# Side-chain swaps in a minibinder against a DUF3253 protein

A surface that mixes exposed nonpolar groups with charged side chains poses a problem for any binder, which must cover the former without stripping water from the latter and leaving them unpaired. The site considered here, on a DUF3253 domain-containing protein from Alphaproteobacteria, is of this kind, with prolines, a tryptophan and an isoleucine lying among several basic residues. A 91-residue minibinder meets it mainly through its β-strands.

Target sequence: MADEAAIEETMLRLVSERGADKTCCPSEIARALGGPHPDGWSPLMQPVRRVAVRLTKAGRVQILRKGKPVEDPDDFRGIYRLSLPRA

Starting binder sequence: NALLDFFPRARIVRYREGGFTVYRLTLSNDTLELKAVIYVDDDGDAEVEPALWRNGEFVKDFNFWYYKGEGESDEAAADAIARRLLAFVLQ

Backbone model:
Amino acid sequence: MADEAAIEETMLRLVSERGADKTCCPSEIARALGGPHPDGWSPLMQPVRRVAVRLTKAGRVQILRKGKPVEDPDDFRGIYRLSLPRA
Amino acid sequence: NALLDFFPRARIVRYREGGFTVYRLTLSNDTLELKAVIYVDDDGDAEVEPALWRNGEFVKDFNFWYYKGEGESDEAAADAIARRLLAFVLQ
Repeated sequence: MADEAAIEETMLRLVSERGADKTCCPSEIARALGGPHPDGWSPLMQPVRRVAVRLTKAGRVQILRKGKPVEDPDDFRGIYRLSLPRA
Repeated sequence: NALLDFFPRARIVRYREGGFTVYRLTLSNDTLELKAVIYVDDDGDAEVEPALWRNGEFVKDFNFWYYKGEGESDEAAADAIARRLLAFVLQ
């Protein structure tokens, strides 16, 4: 089972290390926890998305599509990136 | 294409997940195995996640995005992704 606390901790660490003017791919969080083999990391992509939405609503991260913050973290589609709030 | 010429054994699995069309590639020769997961969204843009093993040992991984150009065919985009995957293998 996915450990959302571990995902949250890893997400906050990687986004902070990347810095305010850069972004982090959600797969970087998944690979940090699940390793380089797709069977280990790819199942984590959906829980990573859930944590990203929760942390965006809490103002702790920001979901970006094509460089722009999403308007509704509960209603966006496609590939996305994560950053600290207010780039 | 040159990527498939380089890897005589290829397995490709396609499915839908989370609003993506997902392609899982396993390509191998006697020494190397490339595993890649490609997430294609409804705009046709792709997130590509390759990893390489040599004789069963992990070597390297990478991630990149491919934003399909206006008027670019799916075939041209797939060829471009394949060339970038081969470049990743050979670097």

All structures and effects described here are computational predictions, and none rests on a binding measurement. Each variant makes one swap in the parent, the best design up to that point, and is compared with it.

## R to S at position 24

On the binder's second strand, R24 lies against target P38, forms a salt bridge with D39 and hydrogen-bonds to S42. The swap to serine is predicted to be neutral, and the parent is kept. S24 makes no lasting contact with the target, which suggests that the arginine's interactions bring little net gain.

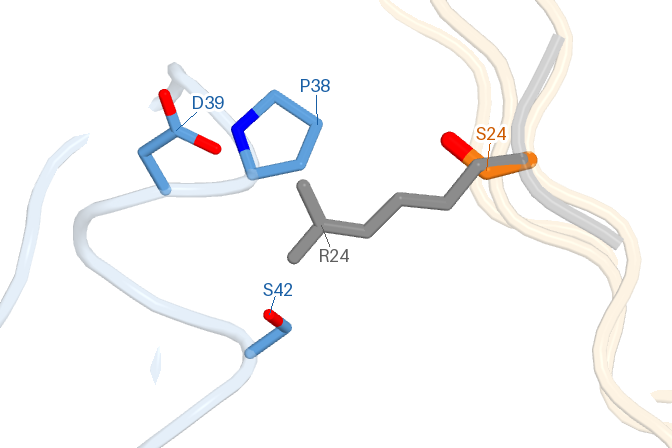
R to S at position 24 beside target P38, D39 and S42, with the old side chain in gray, the new one in orange and target residues in blue. Each close-up shows one of several predicted models, with close polar atoms joined by dashes; the text goes by what most predictions agree on, which may be fewer bonds.

## D to S at position 41

Binder D41, on the third strand, rests against target G78 and hydrogen-bonds to the backbone of I79. Serine here is computed to be strongly unfavorable, so aspartate stays. The variant cannot be placed reliably on the target, leaving no new contacts to interpret. The carboxylate may anchor this target loop in a way that a shorter, uncharged side chain cannot.

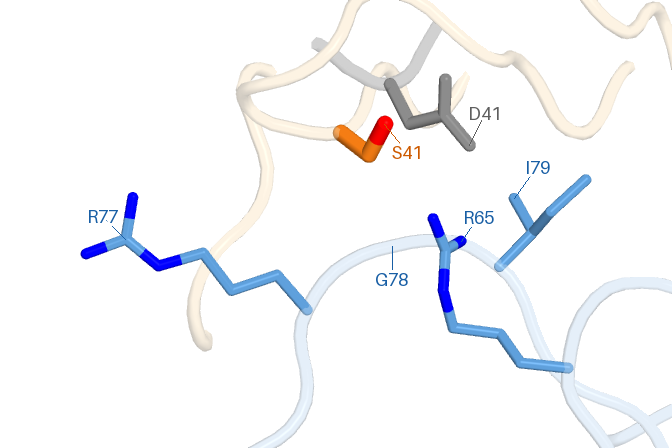
D to S at position 41, with target R65, R77, G78 and I79.

## F to Q at position 20

From the second strand, binder F20 covers target G78 and I79. The predicted effect of glutamine is negative, and the swap is dropped. Q20 only grazes those residues, and binder D43 loses its salt bridge to target R65. A polar amide is probably a poor cover for this largely nonpolar patch.

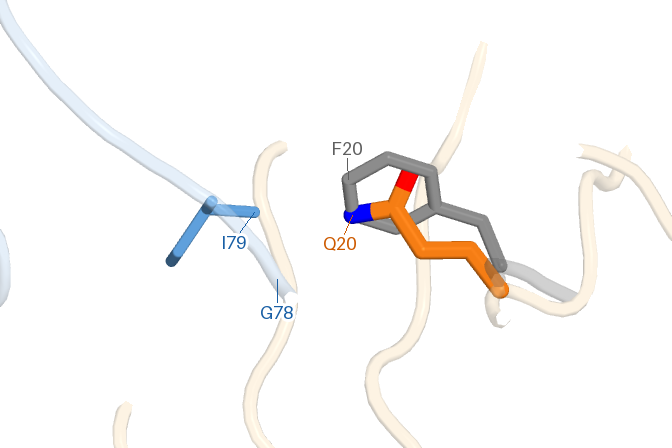
F to Q at position 20, with target G78 and I79.

## E to V at position 49

Binder E49, on the fourth strand, contacts target S27 and W41, with a hydrogen bond to S27 and a salt bridge to R31. Valine is predicted to be strongly beneficial, and this variant becomes the parent.

V49 nestles against target S27, R31 and W41. Nearby, binder E47 gains contact with target P26 and hydrogen bonds to the side chain and backbone of S27, while binder W65 loses contact with target I79. Holding a carboxylate beside the target's tryptophan may have cost more in lost hydration than its polar bonds repaid. Valine avoids that cost, suits a β-strand and may let E47 take over the bonding to S27.

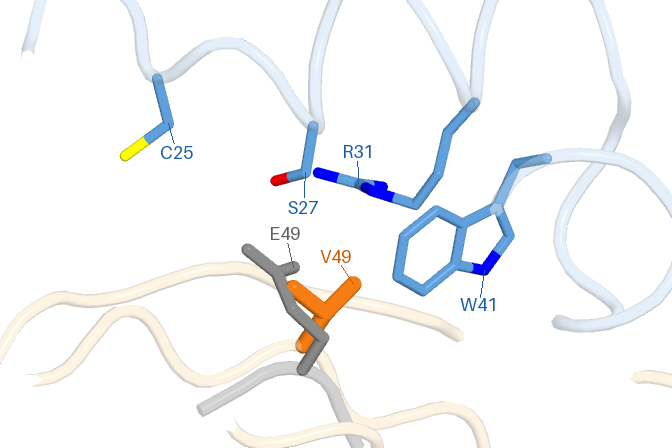
E to V at position 49, with target C25, S27, R31 and W41.

## F to Y at position 62

In the new parent, the binder's loop residue F62 only brushes target R31. Tyrosine is computed to be neutral and is not adopted. Y62 is equally peripheral, so its hydroxyl apparently finds nothing useful to do. Binder E47 loses contact with target P26 at no evident cost.

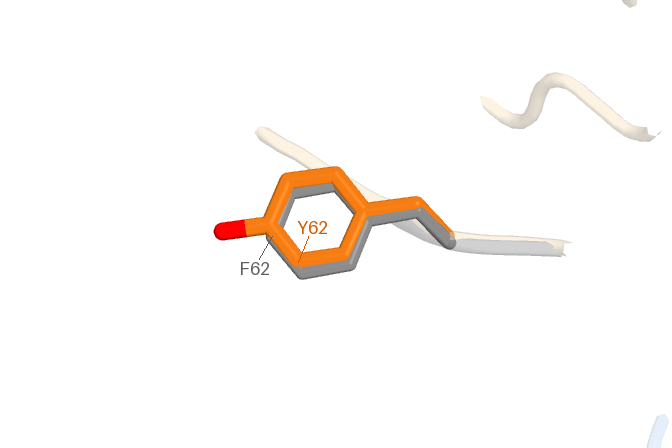
F to Y at position 62, with no target residue near enough to be drawn.

## R to Y at position 24

Binder R24 still pairs with target D39 and hydrogen-bonds to S42. With tyrosine the predicted effect is negligible, and the parent stands. Y24 leans on target P38 and hydrogen-bonds to D39, while binder E47 slips off target P26. One modest set of interactions seems to replace another.

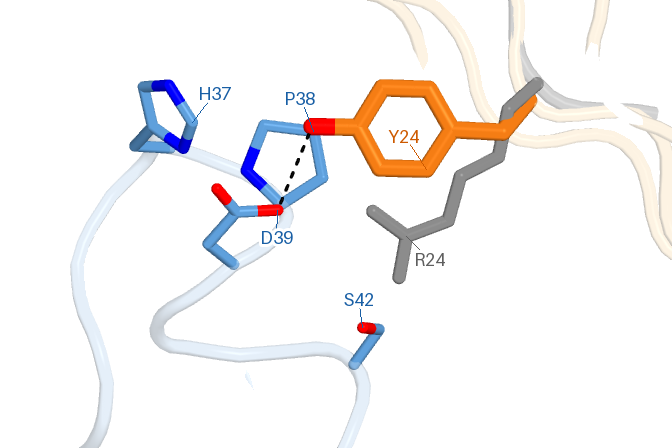
R to Y at position 24, with target H37, P38, D39 and S42.

## V to I at position 49

Binder V49 sits among target S27, R31 and W41. Enlarging it to isoleucine is predicted to be neutral, so valine remains. I49 touches the same residues, although binder E47 loses its contact with target P26 and its bond to the S27 backbone. Both side chains are nonpolar and β-branched, which probably matters more than their difference in size.

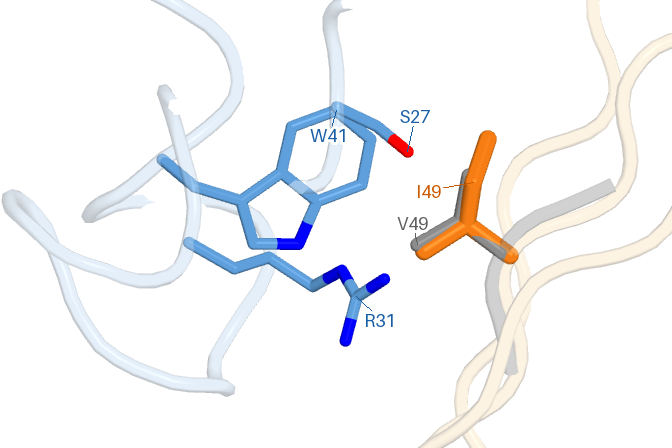
V to I at position 49, with target S27, R31 and W41.

## R to N at position 24

Asparagine replaces the binder arginine that engages target D39 and S42. The swap is computed to be neither favorable nor unfavorable and is not carried forward. N24 has no stable partner on the target, while binder Y67 gains contact with target I79. Together with serine and tyrosine, this implies that position 24 bears little of the interface.

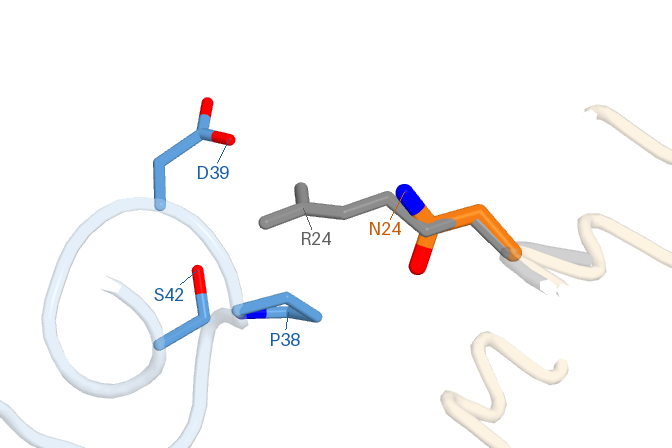
R to N at position 24, with target P38, D39 and S42.

## F to Y at position 58

On the fifth strand, binder F58 lies against target P36. Tyrosine is predicted to be neutral, leaving the parent unchanged. Y58 preserves the contact, presumably because either ring offers proline a flat face. Binder E47 lets go of target P26 and the S27 backbone, and binder Y67 of target K66, without apparent penalty.

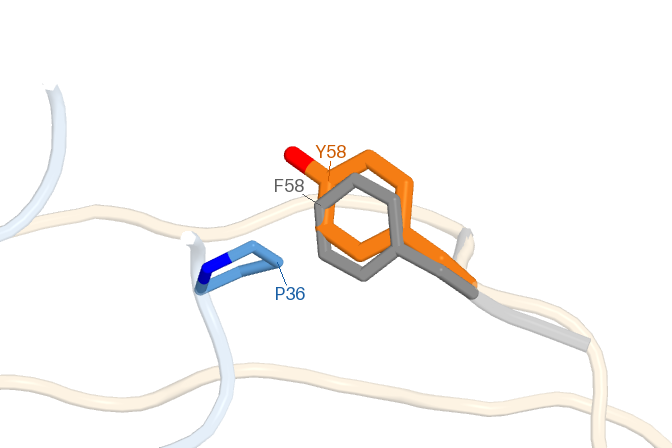
F to Y at position 58, with target P36.

## Y to I at position 39

Binder Y39 reaches from the third strand to the target's helical residues W41 and M45. Isoleucine is predicted to be deleterious, and tyrosine is retained. I39 makes only glancing contact with target W41, M45 and I79, and binder E47 and Y67 lose their contacts with target P26 and K66, respectively. Nonpolar character alone seems insufficient here, and the reach of the ring is probably what fills the space.

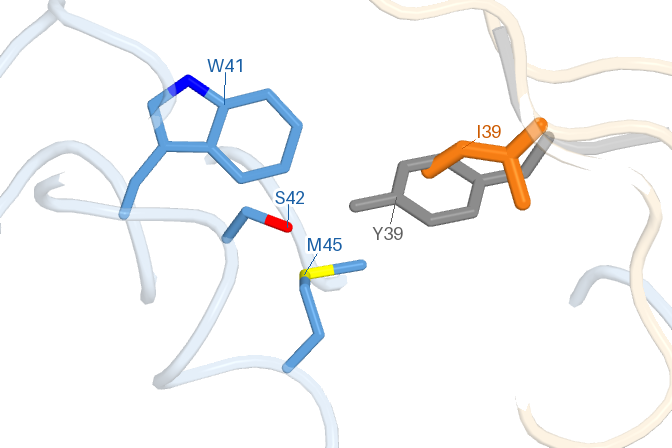
Y to I at position 39, with target W41, S42 and M45.

## D to S at position 41, alongside V49

In the current parent, binder D41 forms a salt bridge with target R65 as well as touching G78 and bonding to the I79 backbone. The predicted effect of serine is negative, though less severe than before, and the swap is rejected.

S41 keeps only the contact with G78. Binder Y67 gains a hydrogen bond to target R81, while binder E47 loses its hold on target P26 and the S27 backbone. The loss of aspartate's polar interactions is the likely cause, with V49 perhaps helping the binder to stay seated.

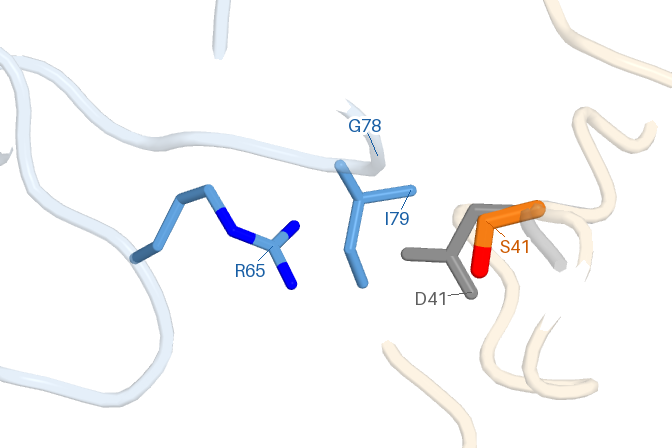
D to S at position 41, with target R65, G78 and I79.

## W to D at position 65

On the sixth strand, binder W65 rests against target R81. Aspartate is computed to be favorable, and the variant, which also carries V49, becomes the parent. D65 forms a salt bridge with R81 and touches target I79, as binder Y67 now does too. A small anion probably complements the arginine better than a bulky indole, and it may leave room for the nearby tyrosine to settle.

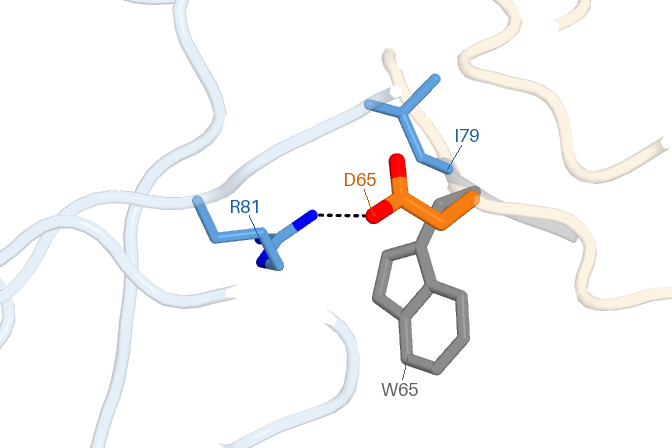
W to D at position 65, with target I79 and R81.

## A to S at position 46

Binder A46, on the fourth strand, is only just within reach of target I79. Serine is predicted to be neutral, and alanine stays. S46 makes the same marginal contact, so the added hydroxyl appears neither to find a target partner nor to obstruct one.

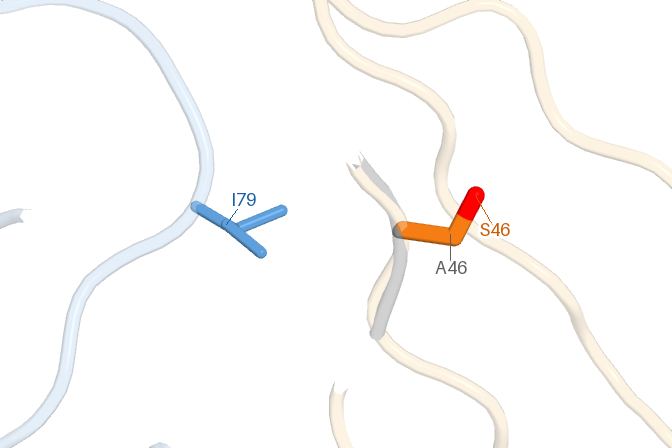
A to S at position 46, with target I79.

## D to Q at position 42

The binder's loop residue D42 has no persistent contact with the target. The predicted effect of glutamine is negligible, and the parent is kept. Q42 nevertheless lies against target R77 and hydrogen-bonds to the backbone of R77 and G78. These added contacts do not explain the lack of benefit.

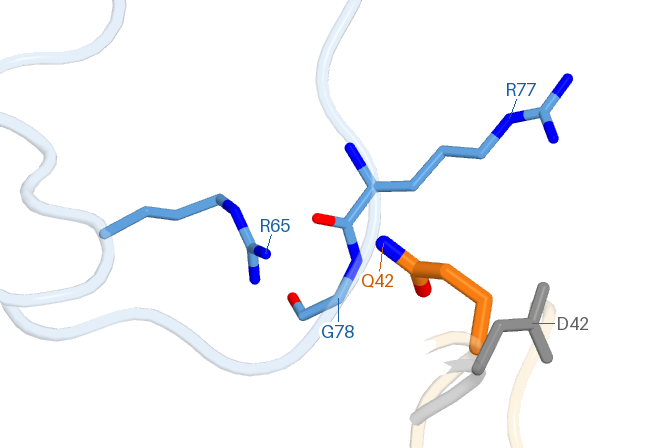
D to Q at position 42, with target R65, R77 and G78.

## D to A at position 61

Binder D61, on the fifth strand, lies against target R31 and forms a salt bridge with it. Trimming it to alanine is computed to be neutral, and aspartate remains. A61 still touches R31, though binder V49 no longer does. New hydrogen bonds join the backbone of binder F62 to target R31 and binder N63 to target S27, and these may offset the lost charge pair.

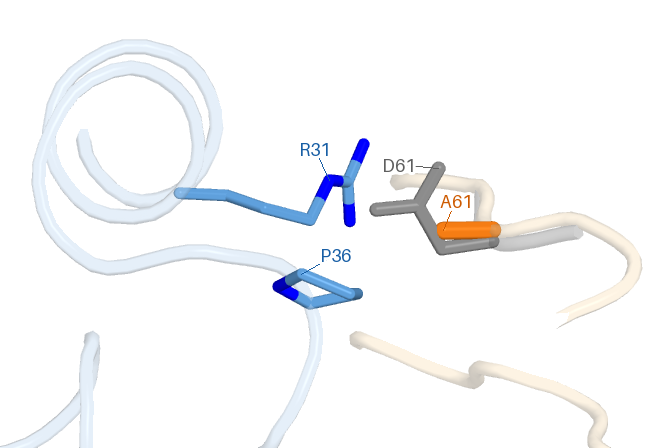
D to A at position 61, with target R31 and P36.

## F to I at position 20

Isoleucine replaces the binder phenylalanine that covers target G78 and I79. This swap is predicted to be neutral and is not retained. I20 contacts G78 alone, and binder D65 and Y67 also lose touch with I79. Set beside the glutamine variant, the result suggests that position 20 needs a nonpolar side chain but not necessarily a ring.

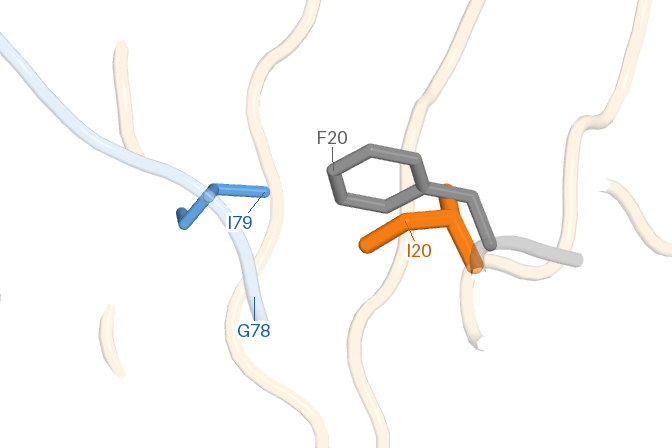
F to I at position 20, with target G78 and I79.

## W to H at position 53

From the fourth strand, binder W53 spans the target's loop residues P36 and H37. Histidine is computed to be unfavorable, so tryptophan stays. H53 holds on to H37 but no longer reaches P36. The smaller, more polar ring probably covers too little of this loop.

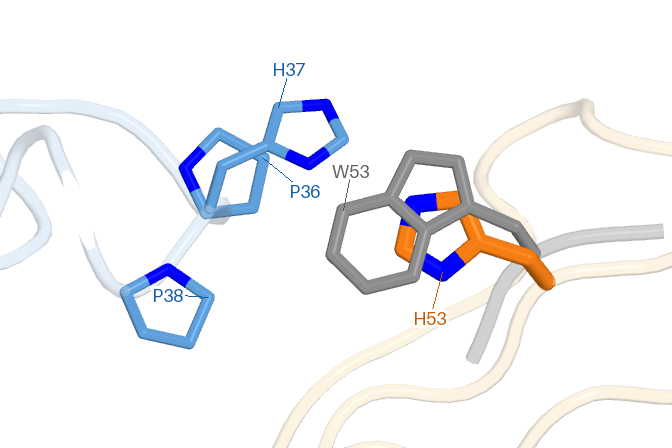
W to H at position 53, with target P36, H37 and P38.

## D to Q at position 43

In a binder loop, D43 forms salt bridges with target R65 and K66. Glutamine is predicted to be neutral, and the parent is unchanged. Q43 makes a hydrogen bond to K66 instead. The charge may be dispensable because binder D41 and D45 already pair with the same basic residues.

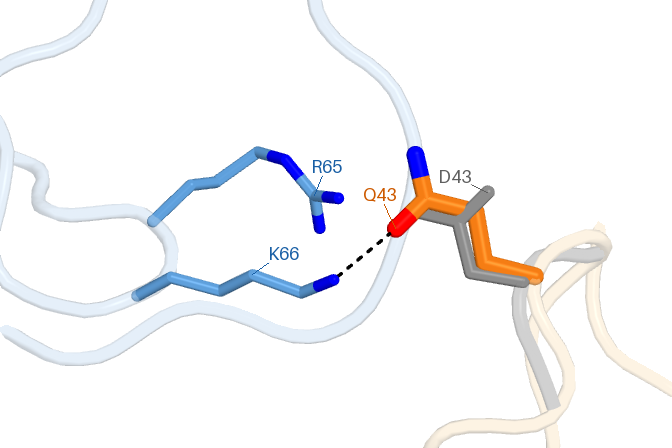
D to Q at position 43, with target R65 and K66.

## The resulting design

The best design overall carries E to V at position 49 and W to D at position 65. It is computed to be far more favorable than the start, and its interface is predicted with confidence.

Final binder sequence: NALLDFFPRARIVRYREGGFTVYRLTLSNDTLELKAVIYVDDDGDAEVVPALWRNGEFVKDFNFDYYKGEGESDEAAADAIARRLLAFVLQ

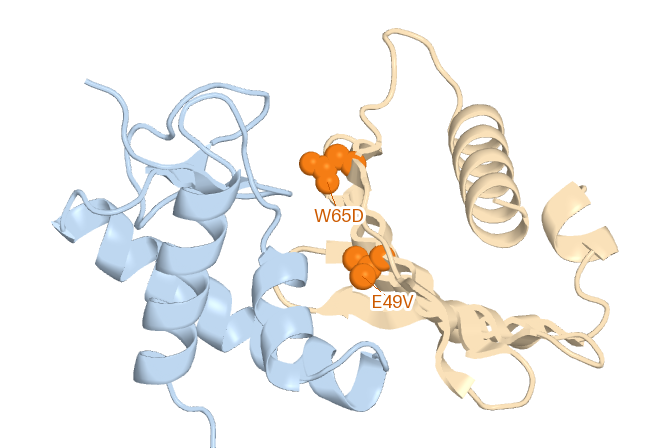
The final complex, with the target in pale blue, the binder in pale orange and the swapped side chains V49 and D65 as orange spheres.

## What the target asks of a binder

The predictions favor nonpolar cover around target W41, supplied by a β-branched valine or isoleucine at binder position 49 and the long reach of tyrosine at 39. They also favor a broad ring at 53 over target P36 and H37, and a nonpolar side chain at 20 beside target G78. Negative charge is preferred at binder position 41, where aspartate engages target R65 and the I79 backbone, and at 65, opposite target R81.

Binder positions 24, 42, 43, 46, 58, 61 and 62 tolerate the single swaps tried, even those that remove salt bridges, so a modelled charge pair is not in itself evidence of importance. The choices to avoid, according to the predictions, are glutamate at 49, tryptophan at 65, a polar amide at 20, and smaller side chains that give up the contacts made at 39, 41 and 53.